# Changing an antibody Fv against a Lactobacillaceae cysteine desulfurase

The target, a cysteine desulfurase from Lactobacillaceae (possibly a single domain of it): MAFAKENRLLGDNITYKINPSVKKFTLRDLGFNDTNAENFLYERSLDVNNPYGNGIRIKITFKNDLTGFKMSIVTGNGMQKVNIFKDEKHKSDVDQVRFILNNLIEREVIIEA

The starting Fv: VH: EVQLQESGPSLVKPSQTLSLTCSVTGDSNPHRSRSWIRKFPGNKLEYMGYILPKGTTYYHPSLKSRISITRDTSKNQYYLQLNSVTTEDTATYYCASRIPSVWGAGTTVTVSS VL: DIVLTQSPATLSVTPGDSVSLSCRASQSVGGDLHWYQQKSHESPRLLIKYRSIRESGIPSRFSGSGSGTDFTLSINSVETEDFGMYFCQQGQSPPVTFGGGTKLEIK

A model of the two together, with the target as the first chain:
Amino acid sequence: MAFAKENRLLGDNITYKINPSVKKFTLRDLGFNDTNAENFLYERSLDVNNPYGNGIRIKITFKNDLTGFKMSIVTGNGMQKVNIFKDEKHKSDVDQVRFILNNLIEREVIIEA
Amino acid sequence: EVQLQESGPSLVKPSQTLSLTCSVTGDSNPHRSRSWIRKFPGNKLEYMGYILPKGTTYYHPSLKSRISITRDTSKNQYYLQLNSVTTEDTATYYCASRIPSVWGAGTTVTVSS
Amino acid sequence: DIVLTQSPATLSVTPGDSVSLSCRASQSVGGDLHWYQQKSHESPRLLIKYRSIRESGIPSRFSGSGSGTDFTLSINSVETEDFGMYFCQQGQSPPVTFGGGTKLEIK
């Protein structure tokens, strides 16, 4: 998955864009951590009752120079992408993803395209 | 200067539906994020939910089965509907921005037979 | 749910005193913590957003600090108009929650 200015999660009908106003300070405040390549990684379980468990996770990575980002929903081991939008059993996961992404919009990190 | 003003009944009987209106002045954009918050007797605040510019809603899980937040963009008005009220819903209800930097004046609703 | 515990429940002070109000979260909220003031018969007013950013129009005697689970609102040289309720609120994880409040009152 390459860094891009626009991203859509597997099975989602909403496209998100990087906000040109994004700042490194804001990413750190939101809980992004520096990676070895000096990118910014946010990774979180979608299980509200067990946020540190091995369930389905969202990963969001911003390039160090903030020119692009990538995002995906993956299995707990990170090996496979998961389509949470495809059936009703993931409704709680979808609600959690929207909460997370809406916080990024409010902090002017991404824009809904 | 943006101003938010709540309106609706001050007294509602148990099992009825509470309906409140938030009227917005000083901001002509009808596609803002708006939230509803209530303050119970004893100074306890509860964030009830919000509506985003594209119409997506978030609701507090304990209210999800009986709450509705809607809007009328032609009137720049936002609405709270809370079904099947009990005396435990007696509170002062505020509309606000999503991260509530702007709060309405509040309206006190008593649920009593 | 993330529980925000505010302490003390009540602070009695004389104008001119400097005070610190504590908000402790049951799990990390990063920097997504905000402080509000509510005086008698008024709506809440945002003081500090995102841990430490003072909202426009808020006097410089108000400041916020902390991170993760431990946050502090400081008021340097309390003025008579500062008496009232103070609440913290987190927006990191649903549900969005408020603390129980600290009452700042005149001694």

The site centred on a helical stretch from Lys91 to Arg107, flanked by Asp29, the strand residues Arg44 and Glu112, and a loop around Val48. Binder residues always carry VH or VL here and are numbered sequentially along each chain; all other residues are the target's. Nothing was assayed: every structure and every effect on binding was computed. Each mutant was built on the baseline, the best design up to that point.

## VH L52N + VL Y50D

With VH L52N + VL Y50D, predicted binding deteriorated relative to the starting design. VH Leu52 had rested against Asn102 and VL Tyr50 against Arg107. The mutant could not be placed reliably, so lost packing from these smaller, polar replacements was only a possible explanation.

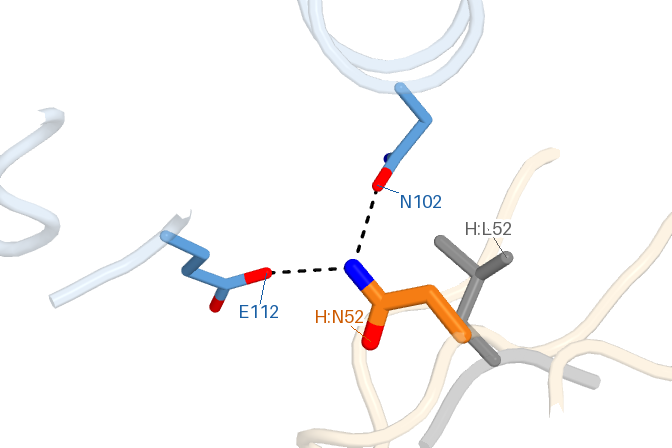
VH L52N near Asn102 and Glu112, with the old side chain gray, the new one orange and target residues blue. Throughout, dashed lines are the polar contacts of just the one model drawn; the discussion ignores those that don't recur across predictions.

## VH S33R + VL Q92F

Once VH S33R + VL Q92F was introduced, the Fv became a far tighter predicted partner. VH Ser33 had only grazed Glu106, whereas arginine lay against it and formed a salt bridge. VL Phe92 kept the backbone hydrogen bond to Arg44 and added packing there, although VL Ser93 lost its bond to that residue. Either change could have driven the gain, and the pair became the baseline.

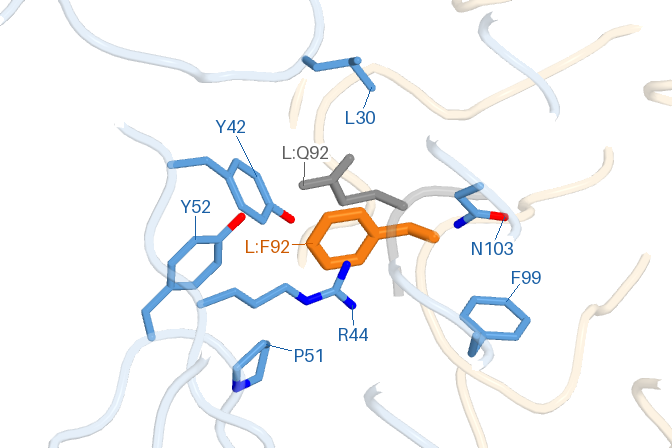
VL Q92F among target residues including Tyr42, Arg44 and Pro51.

## VL R51Y + S93D

Modelling VL R51Y + S93D showed that the pair hurt binding. VL Asp93 gained a salt bridge to Arg44, but replacing VL Arg51 removed one to Asp29, and VL Phe92 lost its backbone bond to Arg44. The new charge pair apparently did not cover those losses.

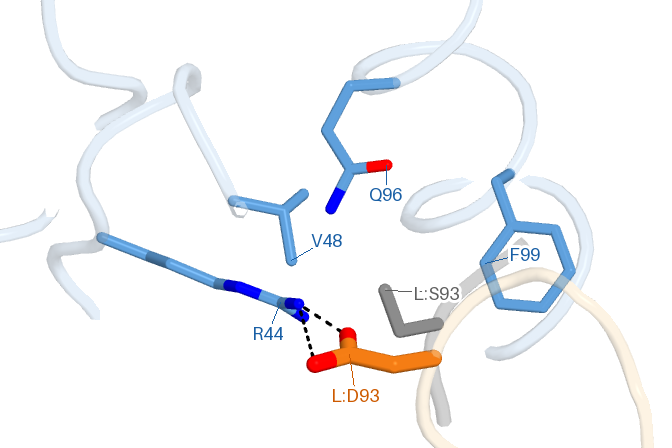
VL S93D with Arg44, Val48, Gln96 and Phe99.

## VL Y50N + G91S

For VL Y50N + G91S, computed binding fell sharply. VL Asn50 still lay against Arg107, but VL Ser91 lost the backbone hydrogen bond that glycine had made to Asn103. A side chain may fit poorly where the backbone approaches so closely. New contacts from VH Ile99 to Glu106 and VL Asp32 to Arg107 did not rescue the mutant.

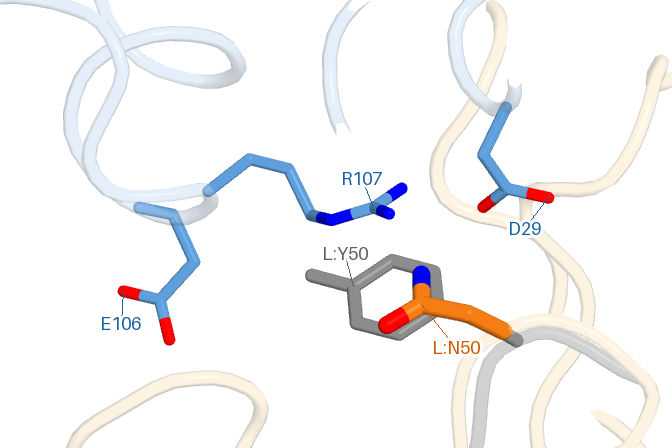
VL Y50N with Asp29, Glu106 and Arg107.

## VL D32N + F92V

VL D32N + F92V gave the target a much looser predicted partner. The pose shifted: VL Asn32 made a backbone bond to Asp29, and VL Val92, still against Arg44, moved its backbone bond to Tyr42. With further contacts gained elsewhere, the interface offered no simple explanation for the drop.

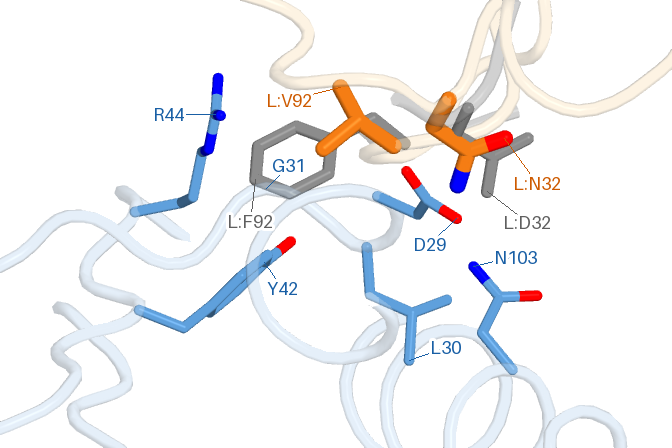
VL F92V and D32N near Asp29, Tyr42 and Arg44, with the old binder laid onto the new pose.

## VL Q27E + S93L

When VL Q27E + S93L was evaluated, it hurt modelled binding. VL Glu27 gave up light contacts with Val48 and Pro51, and VL Leu93 merely brushed Arg44 and Phe99. The damage probably lay elsewhere, since VL Phe92 lost both its contacts with Arg44, and VH Arg33 its salt bridge to Glu106.

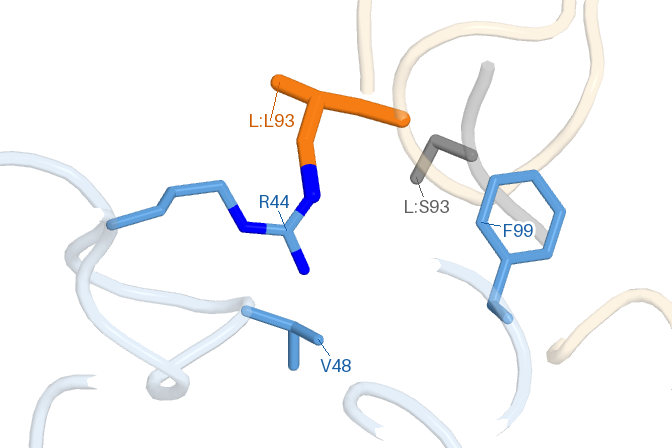
VL S93L with Arg44, Val48 and Phe99.

## VL D32L + F92S

With VL D32L + F92S, predicted binding deteriorated greatly. VL Leu32 found Leu30 and VL Ser93 bonded to Arg44, but VL Ser92 kept only the backbone bond, without the ring's packing. The bridge from VH Arg33 to Glu106 also went. Both mutants lacking VL Phe92 and VL Asp32 fared badly, so neither residue's role could be separated.

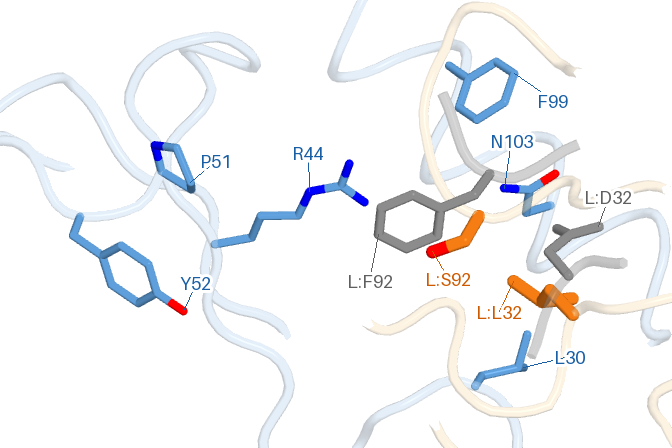
VL F92S and D32L among target residues including Leu30, Arg44 and Asn103.

## VH H31L + VL S93I

VH H31L + VL S93I left the Fv an essentially unchanged partner in the model. VH Leu31 lost a marginal contact with Ile111, while VL Ile93 skimmed Arg44, Val48 and Phe99 as serine had. Neither position seemed to bear much load in this pose.

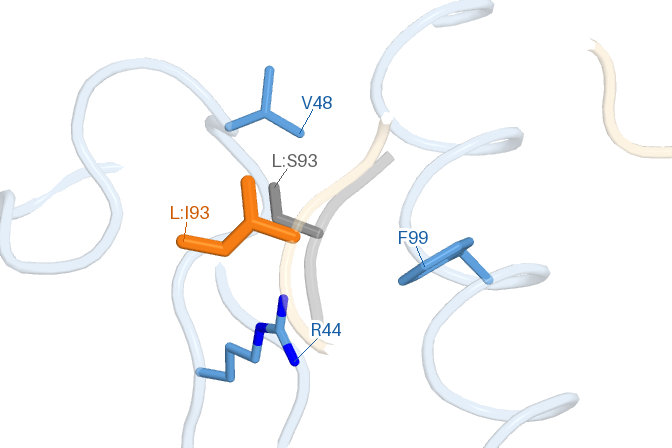
VL S93I with Arg44, Val48 and Phe99.

## VH T56Y + VL G31K

Evaluation of VH T56Y + VL G31K indicated that it helped predicted binding. VH Thr56 had hydrogen-bonded to Glu112; tyrosine instead lay against Asp95 and Arg98 and bonded to Asp95, as suits a ring with a polar tip. VL Lys31 formed a salt bridge to Asp29, where glycine had no steady contact.

Other contacts rearranged too. VH Arg32 took over the Glu106 bridge from VH Arg33, VH Lys54 bridged to Glu112, and VH Tyr50 traded a bond to Asn102 for packing with Phe99. Both changes entered the baseline.

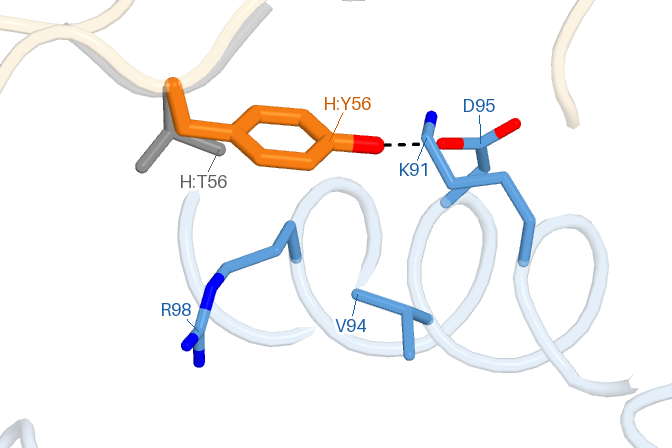
VH T56Y with Lys91, Val94, Asp95 and Arg98, with the old binder laid onto the new pose.

## VH L52F + R98G

For VH L52F + R98G, computed binding declined. VH Phe52 kept Asn102 and reached Ile105, but removing VH Arg98 cost both packing and a salt bridge at Glu106, a plausible cause. VH Lys54 also lost its Glu112 bridge, and VH Tyr56 its packing with Asp95.

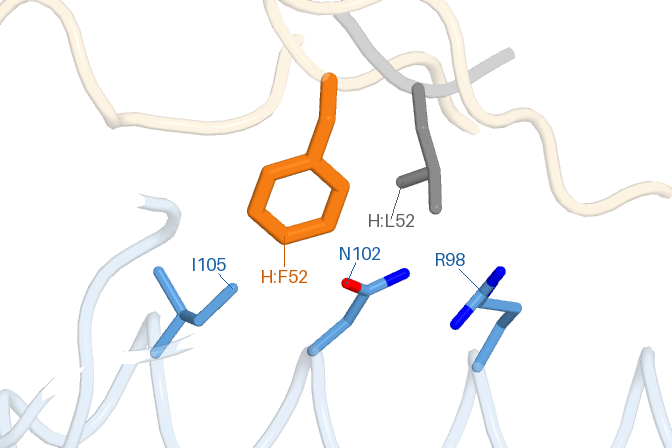
VH L52F with Arg98, Asn102 and Ile105.

## VL Y50F + S93T

VL Y50F + S93T made the Fv a looser predicted partner. VL Phe50 still rested on Arg107, and VL Thr93 kept serine's hydrogen bond to Gln96 while adding one to Arg44. These contacts did not account for the loss.

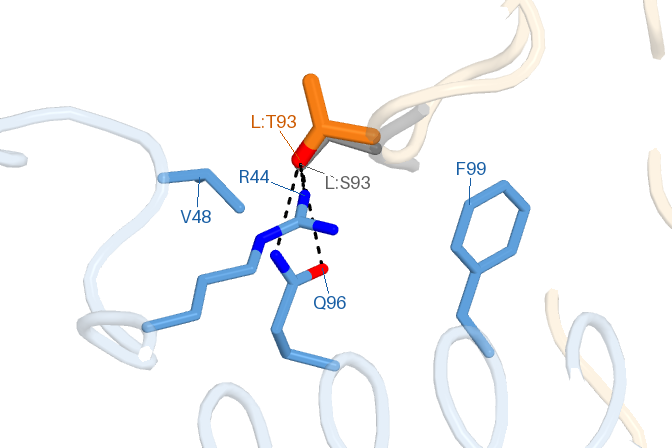
VL S93T with Arg44, Val48, Gln96 and Phe99.

## VH R32K + L52Q

Modelling VH R32K + L52Q showed that it hurt binding badly. VH Lys32 kept the charge but not the bridge to Glu106, and VH Gln52 only grazed Asn102, where leucine had packed. VH Lys54 lost its bridge to Glu112 and VH Tyr56 let go of Asp95, suggesting that the whole loop sat less well.

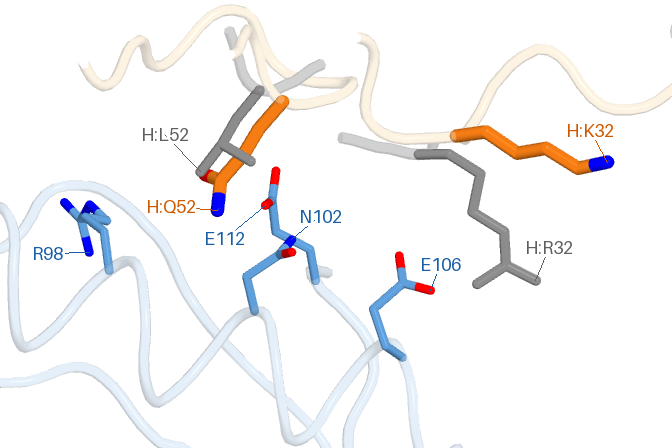
VH L52Q and R32K with Arg98, Asn102, Glu106 and Glu112.

## VH Y50L + T57S

With VH Y50L + T57S, predicted binding dropped steeply. VH Leu50 lost the tyrosine's packing against Phe99, and VH Ser57 lost slight contacts with Lys91 and Asp95. The bridges from VH Arg32 and VH Lys54 disappeared, as did VH Tyr56's packing with Asp95. The aromatic contact may have steadied the surrounding interface.

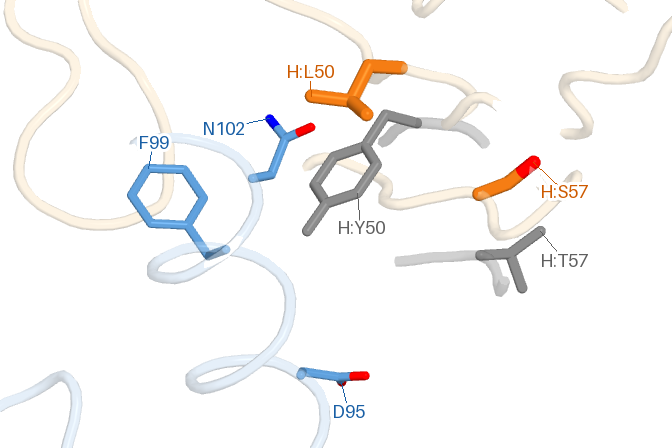
VH Y50L and T57S with Asp95, Phe99 and Asn102.

## VL S93A + P94V

VL S93A + P94V gave the target a tighter predicted partner. VL Ala93 exchanged a hydrogen bond to Gln96 for nonpolar contact with Val48. VL Val94 kept proline's packing with Gln96 and Phe99, reached Asp95 and made a backbone bond to Gln96, perhaps because valine has the amide hydrogen that proline lacks. Elsewhere, VH Arg33 bonded to Asn103, VH Tyr56 reached Val94 and VL Asp1 bonded to Asn49. This pair joined the baseline.

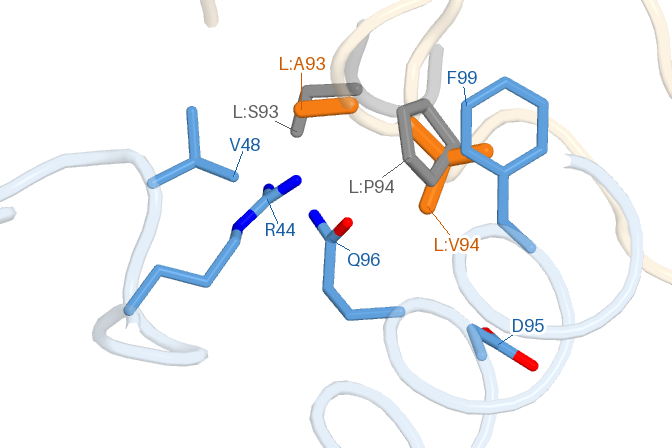
VL P94V and S93A with Arg44, Val48, Asp95, Gln96 and Phe99.

## VH R32Y + VL Y50S

When VH R32Y + VL Y50S was evaluated, it neither helped nor hurt predicted binding appreciably. VH Tyr32 lay against Glu106, and VL Ser50 gave up most of the contact with Arg107. VH Arg32 and VH Arg98 no longer bridged to Glu106, but VH Arg33 did, which may have compensated. The baseline was kept.

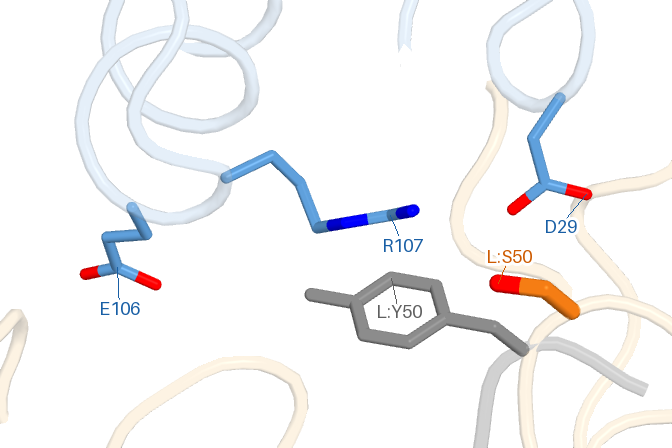
VL Y50S with Asp29, Glu106 and Arg107.

## The resulting design

The best design carried VH S33R + T56Y and VL G31K + Q92F + S93A + P94V. It was predicted to bind far better than the start, with a confidently modelled interface.

Its sequence: VH: EVQLQESGPSLVKPSQTLSLTCSVTGDSNPHRRRSWIRKFPGNKLEYMGYILPKGYTYYHPSLKSRISITRDTSKNQYYLQLNSVTTEDTATYYCASRIPSVWGAGTTVTVSS VL: DIVLTQSPATLSVTPGDSVSLSCRASQSVGKDLHWYQQKSHESPRLLIKYRSIRESGIPSRFSGSGSGTDFTLSINSVETEDFGMYFCQQGFAVPVTFGGGTKLEIK

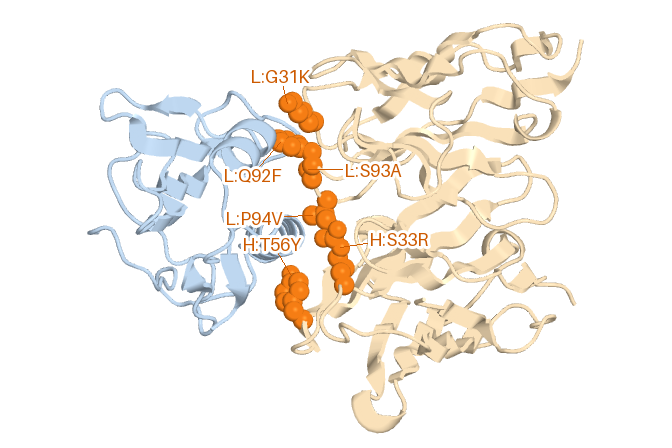
The whole final complex, with the target pale blue, the binder pale orange and side chains that differ from the start as orange spheres.

## What the target wants

The predictions favored positive side chains facing the acidic residues: VH Arg32 and VH Arg98 at Glu106, VH Lys54 at Glu112 and VL Lys31 at Asp29. The arginine serving Glu106 could vary, and in the best design VH Arg33 instead bonded to Asn102 and Asn103.

Along the helix they favored close packing, with VH Tyr50, VL Val94 and VL Val96 around Phe99, VH Leu52 against Asn102, and VH Tyr56 over Val94, Asp95 and Arg98. Beside it, they favored a ring at VL position 92 against Arg44, alanine at VL position 93 against Val48, and VL Gly91 with its backbone bond to Asn103.

They argued against polar replacements for VH Leu52, removing VH Arg98 or VH Tyr50, enlarging VL Gly91, and replacing VL Phe92 together with VL Asp32. Extra polar contacts to Arg44 from VL position 93 brought no predicted gain. Because every mutant carried two changes, these preferences remain inferences from pairs.